# Varying an antibody Fv against a Cardiobacterium UPF0235 protein

The starting design was an antibody Fv that sat mainly on the loops of its target, the UPF0235 protein NCTC13294_02242 from Cardiobacterium.

Target sequence: MAAAHWQADTLILAVKITARASRDQYQGIHDDRHKIAITTAPEDGKANAYLCRWLAEQFGVSKRAVNVQSGERSPLKILAITAPQKLPADWQLPAQP

Starting design: VH: QVQLQESGPGLVKPSETLSLTCTVSGFSVSNYALHWVRQAPGKGLEWLGVILVTGRTYYNTPFTSRLTISVDTSKNQFSLKLSSVTAADTAVYYCARFANNDPYHWGQGTLVTVSS VL: EIVLTQSPDFQSVTPKEKVTITCRASQSVDDNLHWYQQKPDQSPKLLIKHASELESGIPSRFSGSGSGTDFTLTINSLEAEDAATYYCQQSEGPIFTFGQGTKLEIK

Folding the sequences together gives this model.
């Protein structure tokens, strides 16, 4: 399965999260998921809110444009990113249709 | 490094189409949303529209029927066409790259005068 | 459409004064509000991003605050070179808007 695909102008991104990391970092594609380390603790909704804000920064959008579609309580998540203002060049994201 | 440069005719007759090209360097037009902004003499900044990385466009409401923004990835350029111009469309036109967490980059601007 | 309304439209100021300019959004933009300075015959220059983040190379006398709908640009101890027009701009969604501008002139 693809680690990312487009639904109209929304990027659907499959990720695997590592919490409590020493720094926020994109770690590449492993097992058809974009691995992302974040510094925040894993409990409650803090990790999801932090991840959405961090992804919003990477794609140049407001936090409201990034939403968890599935895996809210799992390190394996699906995120929707609406109308990205940029694409990080080294993330190997799919070409637009 | 990152540079944007507007080009096109500085004079356009009323009722005709204003056409501008923005040539960019230091980044690929396929990786960033690309914006047009204008400023009429003595007036404020007016956002015209954006073309997203997907090719979808959003236009400022007054311009939805007259404005076309397009991209040419092979030339690393994007363009603006504004149809049916009047004297009110006389302005400096800027192309720009406005991603939230990147430095904002503006072209130097080009004056387009609409006159007979 | 998110309308940005700045206040005042114009202010005559004395050097070394503290100057405050406000921007009010018609709906929440969270912290996605930015401030520009524009001098005559120049392109706009970004001063503050995301409500309060000072852009690299901008003097520390400039600061920004606010979130949601109400935002403030402050110039502590105004200098003569700060005479310019100031704009707020929002990037909450793909459609951007600018405030109408605030012109500062030196007395």
């Amino acid at each position: 399965m693809a680690a990312a695909h487009w639904q109209a102008d929304t990027l659907i991104l499959a990720v695997k999260i590592t919490a409590r990391a020493s720094r926020d970092q994109y770690q590449g594609i492993h097992d058809d998921r974009h691995k992302i380390a974040i510094t925040t603790a894993p409990e409650d909704g803090k990790a999801n809110a932090y991840l959405c804000r961090w992804l919003a920064e990477q794609f140049g959008v407001s936090k409201r444009a990034v939403n968890v579609q599935s895996g809210e309580r799992s390190p394996l998540k699906i995120l929707a990113i609406t109308a990205p203002q940029k694409l990080p060049a080294d993330w190997q994201l799919p070409a637009q249709p | 490094q990152v540079q944007l440069q507007e080009s096109g005719p500085g004079l356009v007759k009323p009722s005709e189409t204003l056409s501008l090209t923005c040539t960019v360097s230091g980044f690929s037009v396929s990786n960033y949303a690309l914006h047009w902004v204008r400023q009429a003499p003595g007036k404020g900044l007016e956002w015209l529209g954006v073309i997203l990385v997907t090719g979808r466009t959003y236009y400022n409401t007054p311009f939805t029927s007259r404005l076309t923004i397009s991209v040419d990835t092979s030339k690393n350029q994007f363009s603006l066409k504004l149809s049916s111009v009047t004297a009110a469309d006389t302005a400096v036109y800027y192309c720009a790259r406005f991603a939230n967490n990147d430095p904002y980059h503006w072209g130097q601007g080009t004056l387009v005068t609409v006159s007979s | 459409e998110i309308v940005l309304t700045q206040s005042p439209d114009f202010q005559s100021v004395t050097p070394k004064e503290k100057v405050t300019i406000t921007c009010r959004a018609s709906q929440s933009v969270d912290d996605n509000l930015h401030w520009y300075q524009q001098k005559p015959d120049q392109s706009p220059k970004l001063l503050i991003k995301h409500a309060s983040e000072l852009e690299s190379g901008i003097p520390s006398r400039f600061s920004g605050s606010g979130s949601g709908t109400d935002f403030t640009l402050t110039i502590n101890s105004l200098e003569a070179e700060d005479a310019a027009t100031y704009y707020c701009q929002q990037s909450e969604g793909p459609i951007f808007t600018f405030g109408q501008g605030t012109k500062l002139e030196i007395k």

All structures and changes in binding described here were predicted by computer, and none was measured experimentally. Binder residues carry the prefix H: (heavy chain) or L: (light chain), while target residues have none. Numbering runs sequentially along each chain and follows no antibody scheme.

CDR-H1 lay along the target's Gln85 to Leu87, held by backbone hydrogen bonds. CDR-H2 covered Trp6, Asp9 and Ala83, and CDR-H3 reached Glu57, Gly60, Val61, Gln85 and Lys86. CDR-L3 met Ser62, Arg64 and Ala83. Each mutant was built from and compared with the template, meaning the best design up to that point.

## Mutant 1

The first mutations were H:Asn31→Thr/H:Asn100→Leu/L:Asn32→Asp. H:Asn31 had shared a backbone hydrogen bond with Leu87, H:Asn100 had rested against Gly60 and Val61, and L:Asn32 had grazed Ser62.

The mutant scored about level with the starting design, which remained the template. H:Thr31 kept the backbone bond, H:Leu100 kept its packing and added a backbone bond to Gly60, and L:Asp32 settled against Ser62. The replacements probably did much the same job as the originals.

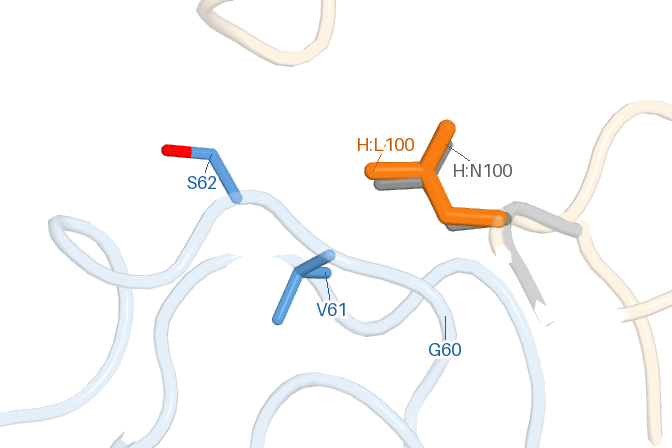
H:Asn100→Leu, with the old side chain in gray, the new one in orange, and target residues Gly60, Val61 and Ser62 in blue. The close-ups each come from a single predicted structure, whose polar contacts are dashed; the text goes by what most predictions agree on, which may be fewer bonds.

## Mutant 2

H:Asn31→Leu was made alone, at a CDR-H1 position whose only contact had been the backbone bond to Leu87.

This was a better predicted binder and became the template. The leucine preserved that bond and also reached Ala89. Its nonpolar side chain likely helped by covering the alanine's methyl group on this target loop.

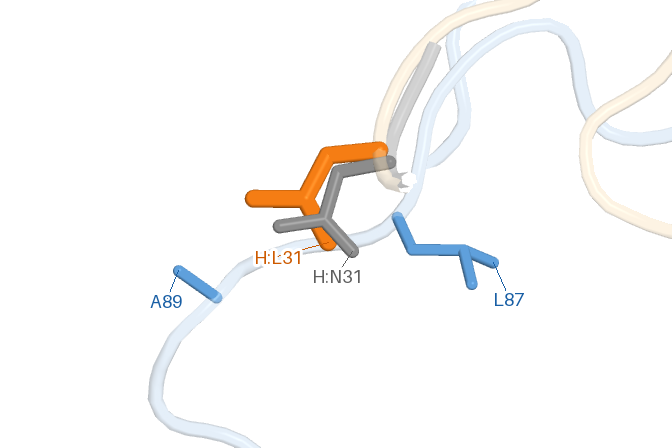
H:Asn31→Leu beside target residues Leu87 and Ala89.

## Mutant 3

H:Tyr32→Asn/H:Val53→Tyr/L:Asp30→Tyr altered three loops. H:Tyr32 had leaned on Lys86, and L:Asp30 had formed a salt bridge with Arg64. H:Val53 had touched Trp6 and Leu87, with a backbone hydrogen bond to Gln96.

The mutant scored far below the template and was dropped. H:Asn32 only brushed Gln85 and Lys86, while H:Tyr53 added contacts with Pro84 and Lys86. L:Tyr30 packed against Arg64 and hydrogen-bonded to it, but could not pair with its charge. Lost aromatic packing, the missing salt bridge or crowding in CDR-H2 could each have contributed.

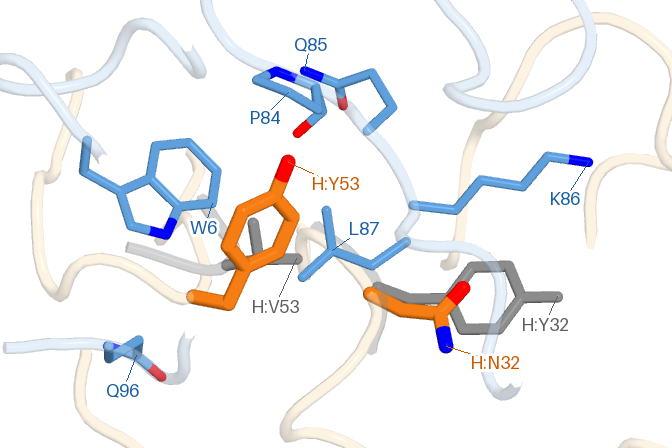
H:Val53→Tyr/H:Tyr32→Asn with target residues Trp6, Pro84 to Leu87, and Gln96.

## Mutant 4

H:Leu52→His/L:Pro94→Phe replaced two residues that had both touched Ala83. The leucine had also lain against Asp9.

The result was expected to be a weaker binder, so the template stood. H:His52 hydrogen-bonded to Asp9 and stayed on Ala83, and L:Phe94 covered Thr82 as well as Ala83. H:Thr54 also gained a bond to Asp9, while H:Val53 lost its bond to Gln96. The new hydrogen bonds may not have repaid the cost of burying a polar ring, or removing proline may have loosened CDR-L3.

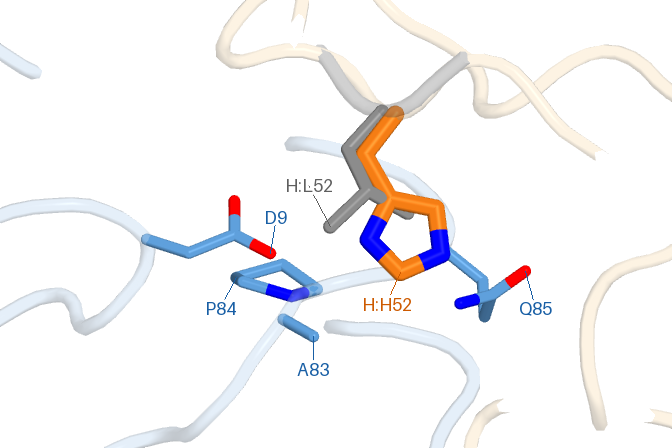
H:Leu52→His near target residues Asp9, Ala83, Pro84 and Gln85.

## Mutant 5

Next came H:His35→Val/H:Asn100→Gln/H:Asp102→Ala. H:His35 had hydrogen-bonded to Gln85, and H:Asp102 had made a salt bridge with Lys86. In this template, H:Asn100 had a backbone bond to Gly60 alongside its packing against Gly60 and Val61.

Predicted binding was much weaker, and the mutations were discarded. Neither H:Val35 nor H:Ala102 held a lasting contact with the target, and H:Gln100 retained only the backbone bond. Stripping polar partners from both Gln85 and Lys86 was a plausible cause, although no single mutation could be blamed.

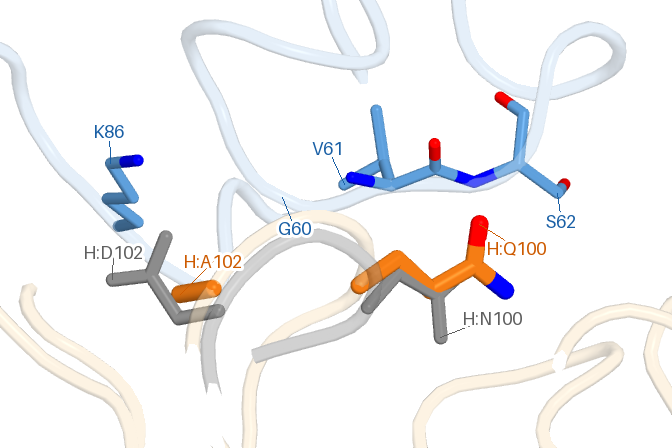
H:Asn100→Gln/H:Asp102→Ala with target residues Gly60, Val61, Ser62 and Lys86.

## Mutant 6

In H:Tyr104→Gln/L:Ala51→Thr/L:Glu92→Ser, only the glutamate had consistently engaged the target, through a backbone hydrogen bond to Ser62 and a salt bridge with Arg64.

The prediction was essentially unchanged, and the template was kept. L:Ser92 held the backbone bond but gave up the salt bridge, and the other two positions stayed out of contact. That charge pair seemed dispensable, perhaps because Arg64 had another acidic partner in L:Asp30.

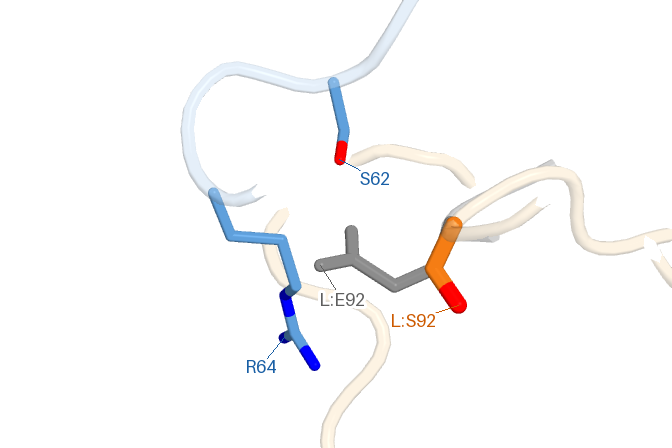
L:Glu92→Ser beside target residues Ser62 and Arg64.

## Mutant 7

H:Leu31→Asn/H:Asn101→Tyr/L:Glu53→Thr combined a reversion with two new mutations. H:Leu31 had contacted Leu87 and Ala89, H:Asn101 had touched Glu57, and L:Glu53 had no stable partner on the target.

This mutant scored above the template and replaced it, carrying all three mutations forward. H:Tyr101 spread over Ala56 and Glu57 on a target helix, H:Asn31 let go of Ala89, and L:Thr53 remained out of contact. The ring's wider coverage of the helix was a possible reason, but its effect was not separated from the others.

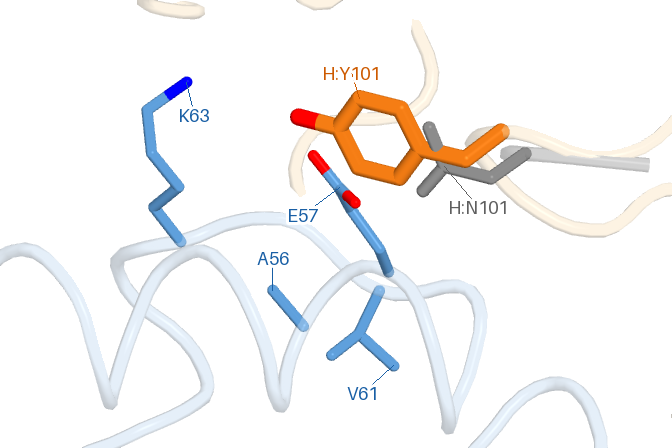
H:Asn101→Tyr with target residues Ala56, Glu57, Val61 and Lys63.

## Mutant 8

H:Val53→Tyr was now tested by itself. The valine had sat in CDR-H2 against the nonpolar side chains of Trp6 and Leu87.

It was a far poorer predicted binder and was set aside. The tyrosine kept both contacts and added Pro84, but H:Leu52 lost its packing against Asp9 and H:Arg56 lost its salt bridge to the same residue. The large ring probably pushed its neighbors out of position, so that one added contact came at the expense of the surrounding loop.

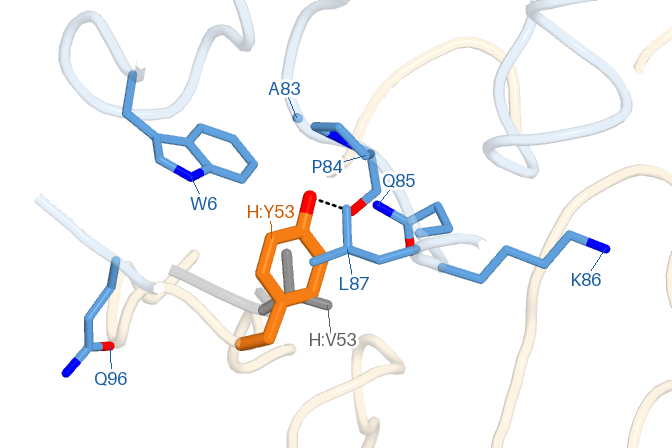
H:Val53→Tyr among target residues Trp6, Ala83 to Leu87, and Gln96.

## Mutant 9

H:Asn31→Leu/L:Phe96→Lys changed one residue in each chain. The asparagine had made its backbone bond to Leu87, and the phenylalanine in CDR-L3 had only skimmed Gln85.

The mutant was expected to be a stronger binder, and both mutations entered the template. H:Leu31 again reached Ala89, which likely helped as it had in mutant 2. L:Lys96 also made only glancing contact with Gln85, leaving its contribution unclear.

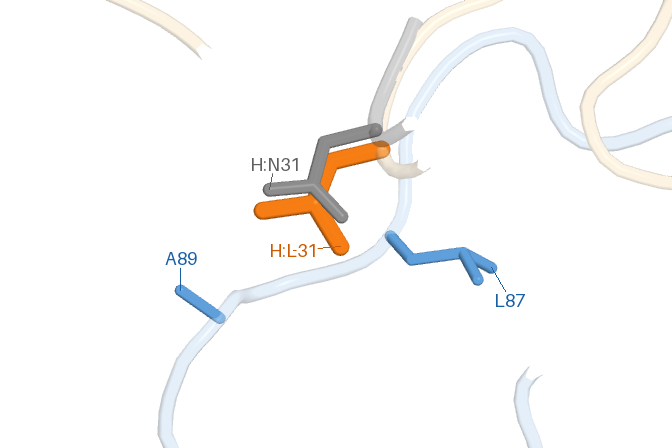
H:Asn31→Leu next to target residues Leu87 and Ala89.

## Mutant 10

H:Asn100→Tyr enlarged the CDR-H3 residue that had lain against Gly60 and Val61 and shared a backbone bond with Gly60.

It scored below the template and was not retained. The tyrosine kept those contacts and extended to Ser62. Elsewhere, H:His35 and H:Ala99 lost their contacts with Gln85, and L:Ser28 lost a backbone bond to Arg64. Accommodating the ring may have shifted the Fv on the target.

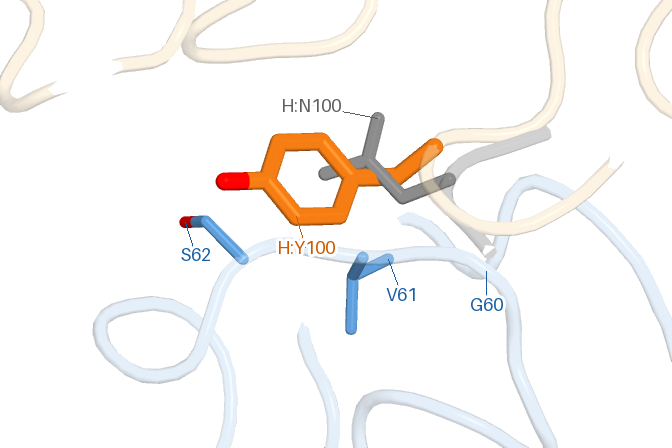
H:Asn100→Tyr with target residues Gly60, Val61 and Ser62.

## Mutant 11

H:Tyr101→Asp/L:Thr53→Glu introduced two acidic residues. The tyrosine had covered Ala56 and Glu57, whereas the threonine had made no persistent contact.

Mutant and template scored about alike, so the template stayed. H:Asp101 left Ala56 but still touched Glu57 and formed a salt bridge with Lys86, while L:Glu53 found no partner. The new charge pair may have offset the loss of the ring and of the Gln85 contacts from H:His35 and H:Ala99, which also disappeared here.

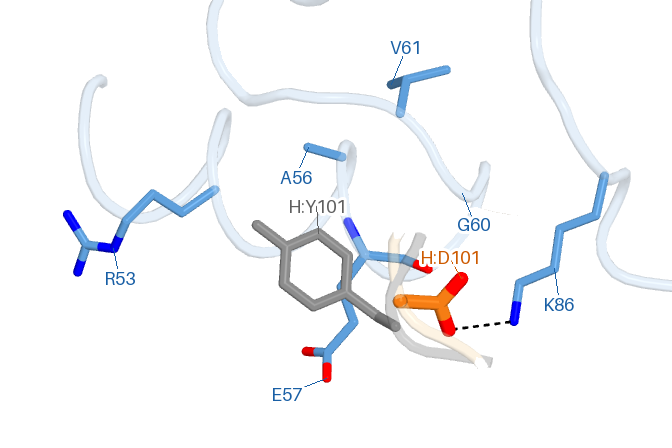
H:Tyr101→Asp with target residues including Ala56, Glu57 and Lys86.

## Mutant 12

H:Val53→Ile/L:Asn32→Glu lengthened two side chains. The valine had touched Trp6 and Leu87, and the asparagine had scarcely reached Ser62.

Predicted binding hardly moved, and neither mutation was adopted. H:Ile53 left Trp6, lay against Pro84, Lys86 and Leu87, and made a backbone bond to Gln96. L:Glu32 rested on Ser62, and neighboring L:Asp31 gained a salt bridge with Lys63. A modestly larger aliphatic residue seemed easier to fit at H:53 than tyrosine had been.

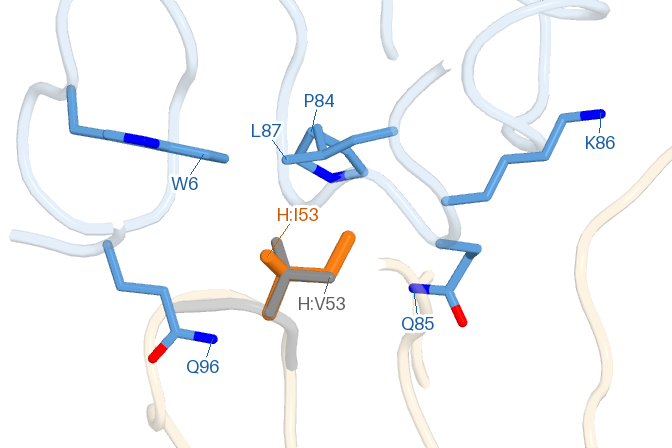
H:Val53→Ile among target residues Trp6, Pro84 to Leu87, and Gln96.

## Mutant 13

This mutant carried H:Leu52→Tyr/H:Phe98→Tyr/L:Asp30→Gln. H:Leu52 had contacted Asp9 and Ala83, H:Phe98 had grazed Gln85, and L:Asp30 had paired with the charge of Arg64.

It was expected to be a much weaker binder and went no further. H:Tyr52 traded Asp9 for Gln85, H:Tyr98 remained marginal, and L:Gln30 touched Arg64 without a salt bridge. Hydrogen bonds from H:His35 to Gln85 and from L:Ser28 to Arg64 vanished too. Added bulk near Gln85 and lost charge near Arg64 probably disturbed two patches at once.

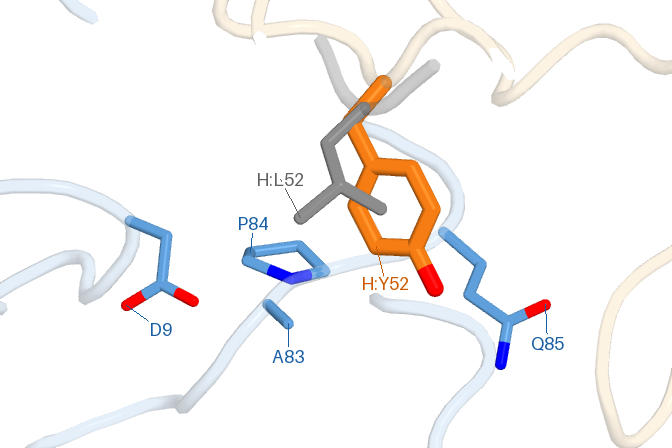
H:Leu52→Tyr near target residues Asp9, Ala83, Pro84 and Gln85.

## Mutant 14

H:Leu52→Phe/H:Asn100→Ser exchanged the leucine that had rested on Asp9 and Ala83 and the asparagine that had faced Gly60 and Val61.

The pair gave a poorer predicted binder, leaving the template in place. H:Ser100 reproduced the asparagine's contacts, but H:Phe52 touched only Ala83, and L:Ser28 lost a hydrogen bond to Arg64. The ring may have fitted beside Asp9 less well than leucine, though a cost from the serine could not be excluded.

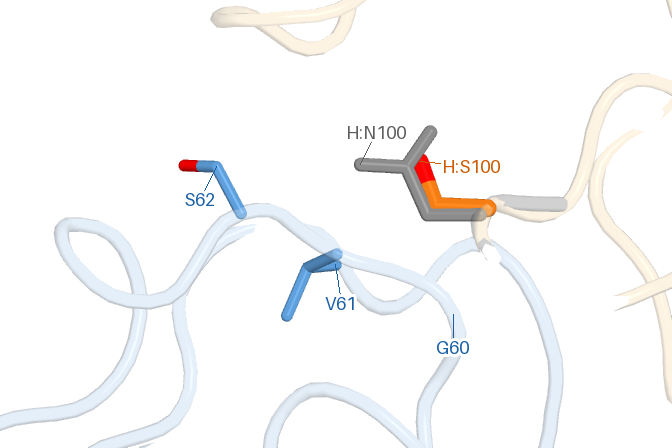
H:Asn100→Ser beside target residues Gly60, Val61 and Ser62.

## Mutant 15

H:Leu52→Ile/H:Thr54→Leu/H:Tyr101→Asp involved only the heavy chain. H:Leu52 had met Asp9 and Ala83, H:Thr54 had met Trp6, and H:Tyr101 had lain over Ala56 and Glu57.

The combination scored below the template and was dropped. H:Ile52 lost Asp9, while H:Leu54 added Gln96 and Pro97. H:Asp101 left the helix for a salt bridge with Lys86, and H:His35 and H:Ala99 parted from Gln85. Because the same aspartate had been tolerated in mutant 11, the CDR-H2 mutations were the likelier cause, although the backgrounds differed.

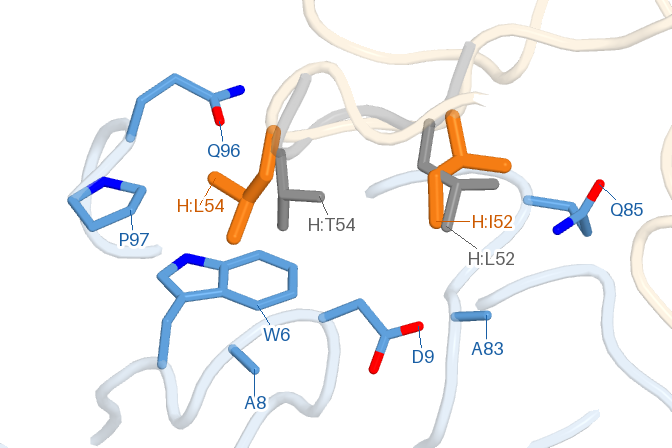
H:Thr54→Leu/H:Leu52→Ile with target residues including Trp6, Asp9, Ala83, Gln96 and Pro97.

## Mutant 16

The mutations were H:Asn100→Gly/L:Asn32→Glu/L:Lys96→Phe. H:Asn100 had held Gly60 and Val61 through packing and a backbone bond, while the light-chain residues had lightly touched Ser62 and Gln85, respectively.

A weaker binder was predicted, and the template was unchanged. H:Gly100 hardly reached Gly60, and its neighbors H:Ala99 and H:Tyr101 lost Gln85 and Ala56. L:Glu32 lay against Ser62, and L:Phe96 just brushed Gln85. Glycine may have made CDR-H3 too flexible, though removing the lysine could also have mattered.

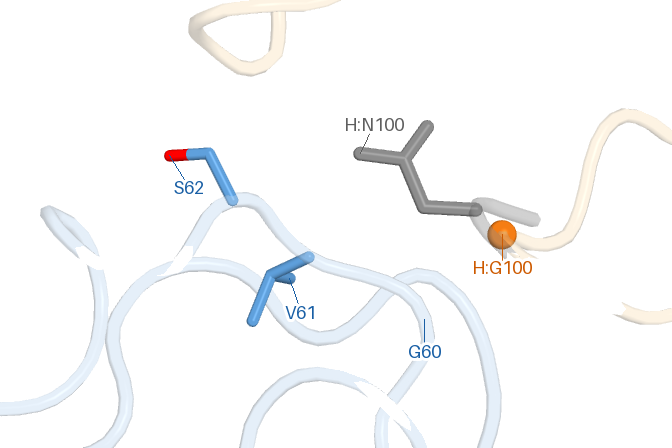
H:Asn100→Gly with target residues Gly60, Val61 and Ser62.

## Mutant 17

H:Leu31→Val/H:Thr54→Val/H:Tyr101→Ala placed a small nonpolar residue in each heavy-chain CDR. The leucine had engaged Leu87 and Ala89, the threonine Trp6, and the tyrosine Ala56 and Glu57.

This was a poorer predicted binder and was not kept. H:Val31 held the backbone bond but fell short of Ala89, and H:Ala101 touched only Glu57. H:Val54 added Asp9, while H:Val53 lost Trp6. Reduced coverage of the target's nonpolar surface was a likely explanation.

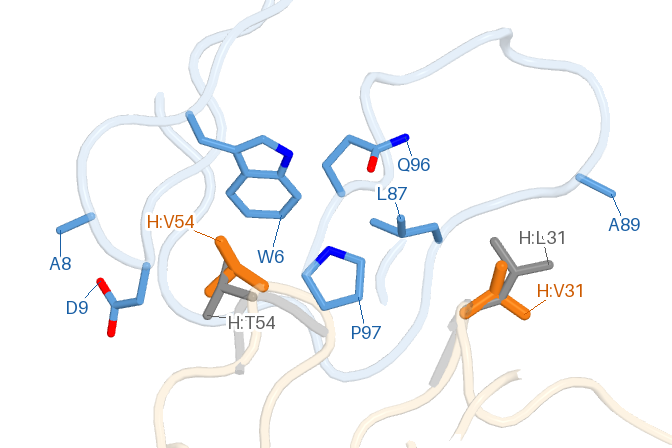
H:Thr54→Val/H:Leu31→Val with target residues including Trp6, Asp9, Leu87 and Ala89.

## The final design

The best design overall was mutant 9, which scored far above the start and differed from it by H:Asn31→Leu/H:Asn101→Tyr/L:Glu53→Thr/L:Phe96→Lys. Its interface was predicted with confidence.

Final design: VH: QVQLQESGPGLVKPSETLSLTCTVSGFSVSLYALHWVRQAPGKGLEWLGVILVTGRTYYNTPFTSRLTISVDTSKNQFSLKLSSVTAADTAVYYCARFANYDPYHWGQGTLVTVSS VL: EIVLTQSPDFQSVTPKEKVTITCRASQSVDDNLHWYQQKPDQSPKLLIKHASTLESGIPSRFSGSGSGTDFTLTINSLEAEDAATYYCQQSEGPIKTFGQGTKLEIK

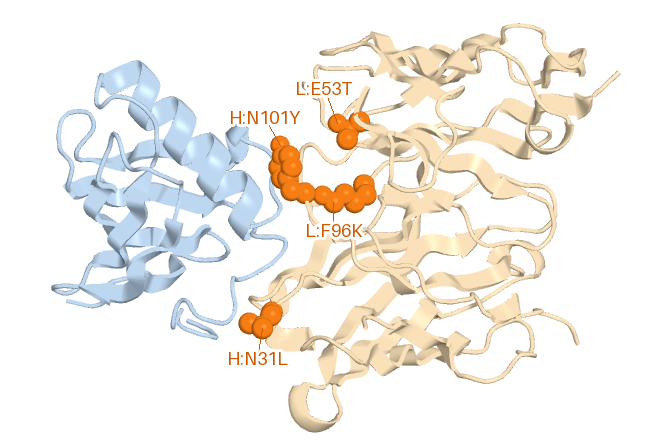
The whole final complex, with the target in pale blue, the binder in pale orange, and side chains that differ from the start as orange spheres.

## What the predictions favored against this target

The modelled interface centered on the target loop around Gln85. H:Leu31 and H:Ala33 hydrogen-bonded to its backbone, H:His35 and H:Ala99 met Gln85, and H:Tyr32 and H:Asp102 gave Lys86 an aromatic surface and an opposite charge. Elsewhere, H:Arg56 and H:Tyr58 held Asp9, while L:Ser28, L:Asp30 and L:Glu92 held Arg64. Mutants that removed H:Tyr32, H:His35, H:Asp102 or L:Asp30 scored far lower, though always in combination with other mutations. L:Glu92 appeared replaceable.

Around this core, the predictions favored side chains sized to their sites. At H:31 that meant a nonpolar residue long enough to reach Ala89, and leucine there was the only mutation shown to help on its own. At H:101, tyrosine over the helix belonged to an improved mutant, and aspartate paired with Lys86 was a possible alternative. CDR-H2 did best with leucine at H:52 and a compact aliphatic residue, valine or perhaps isoleucine, at H:53. H:100 suited a medium-sized residue, asparagine or leucine, against Gly60 and Val61. The contacts did not explain any benefit from L:Thr53 or L:Lys96.

The predictions argued most directly against tyrosine at H:53 or H:100, where the ring gained a contact while established ones were lost elsewhere. With less certainty, they also disfavored rings at H:52, glycine at H:100, and trimming the side chains that covered Ala56 and Ala89.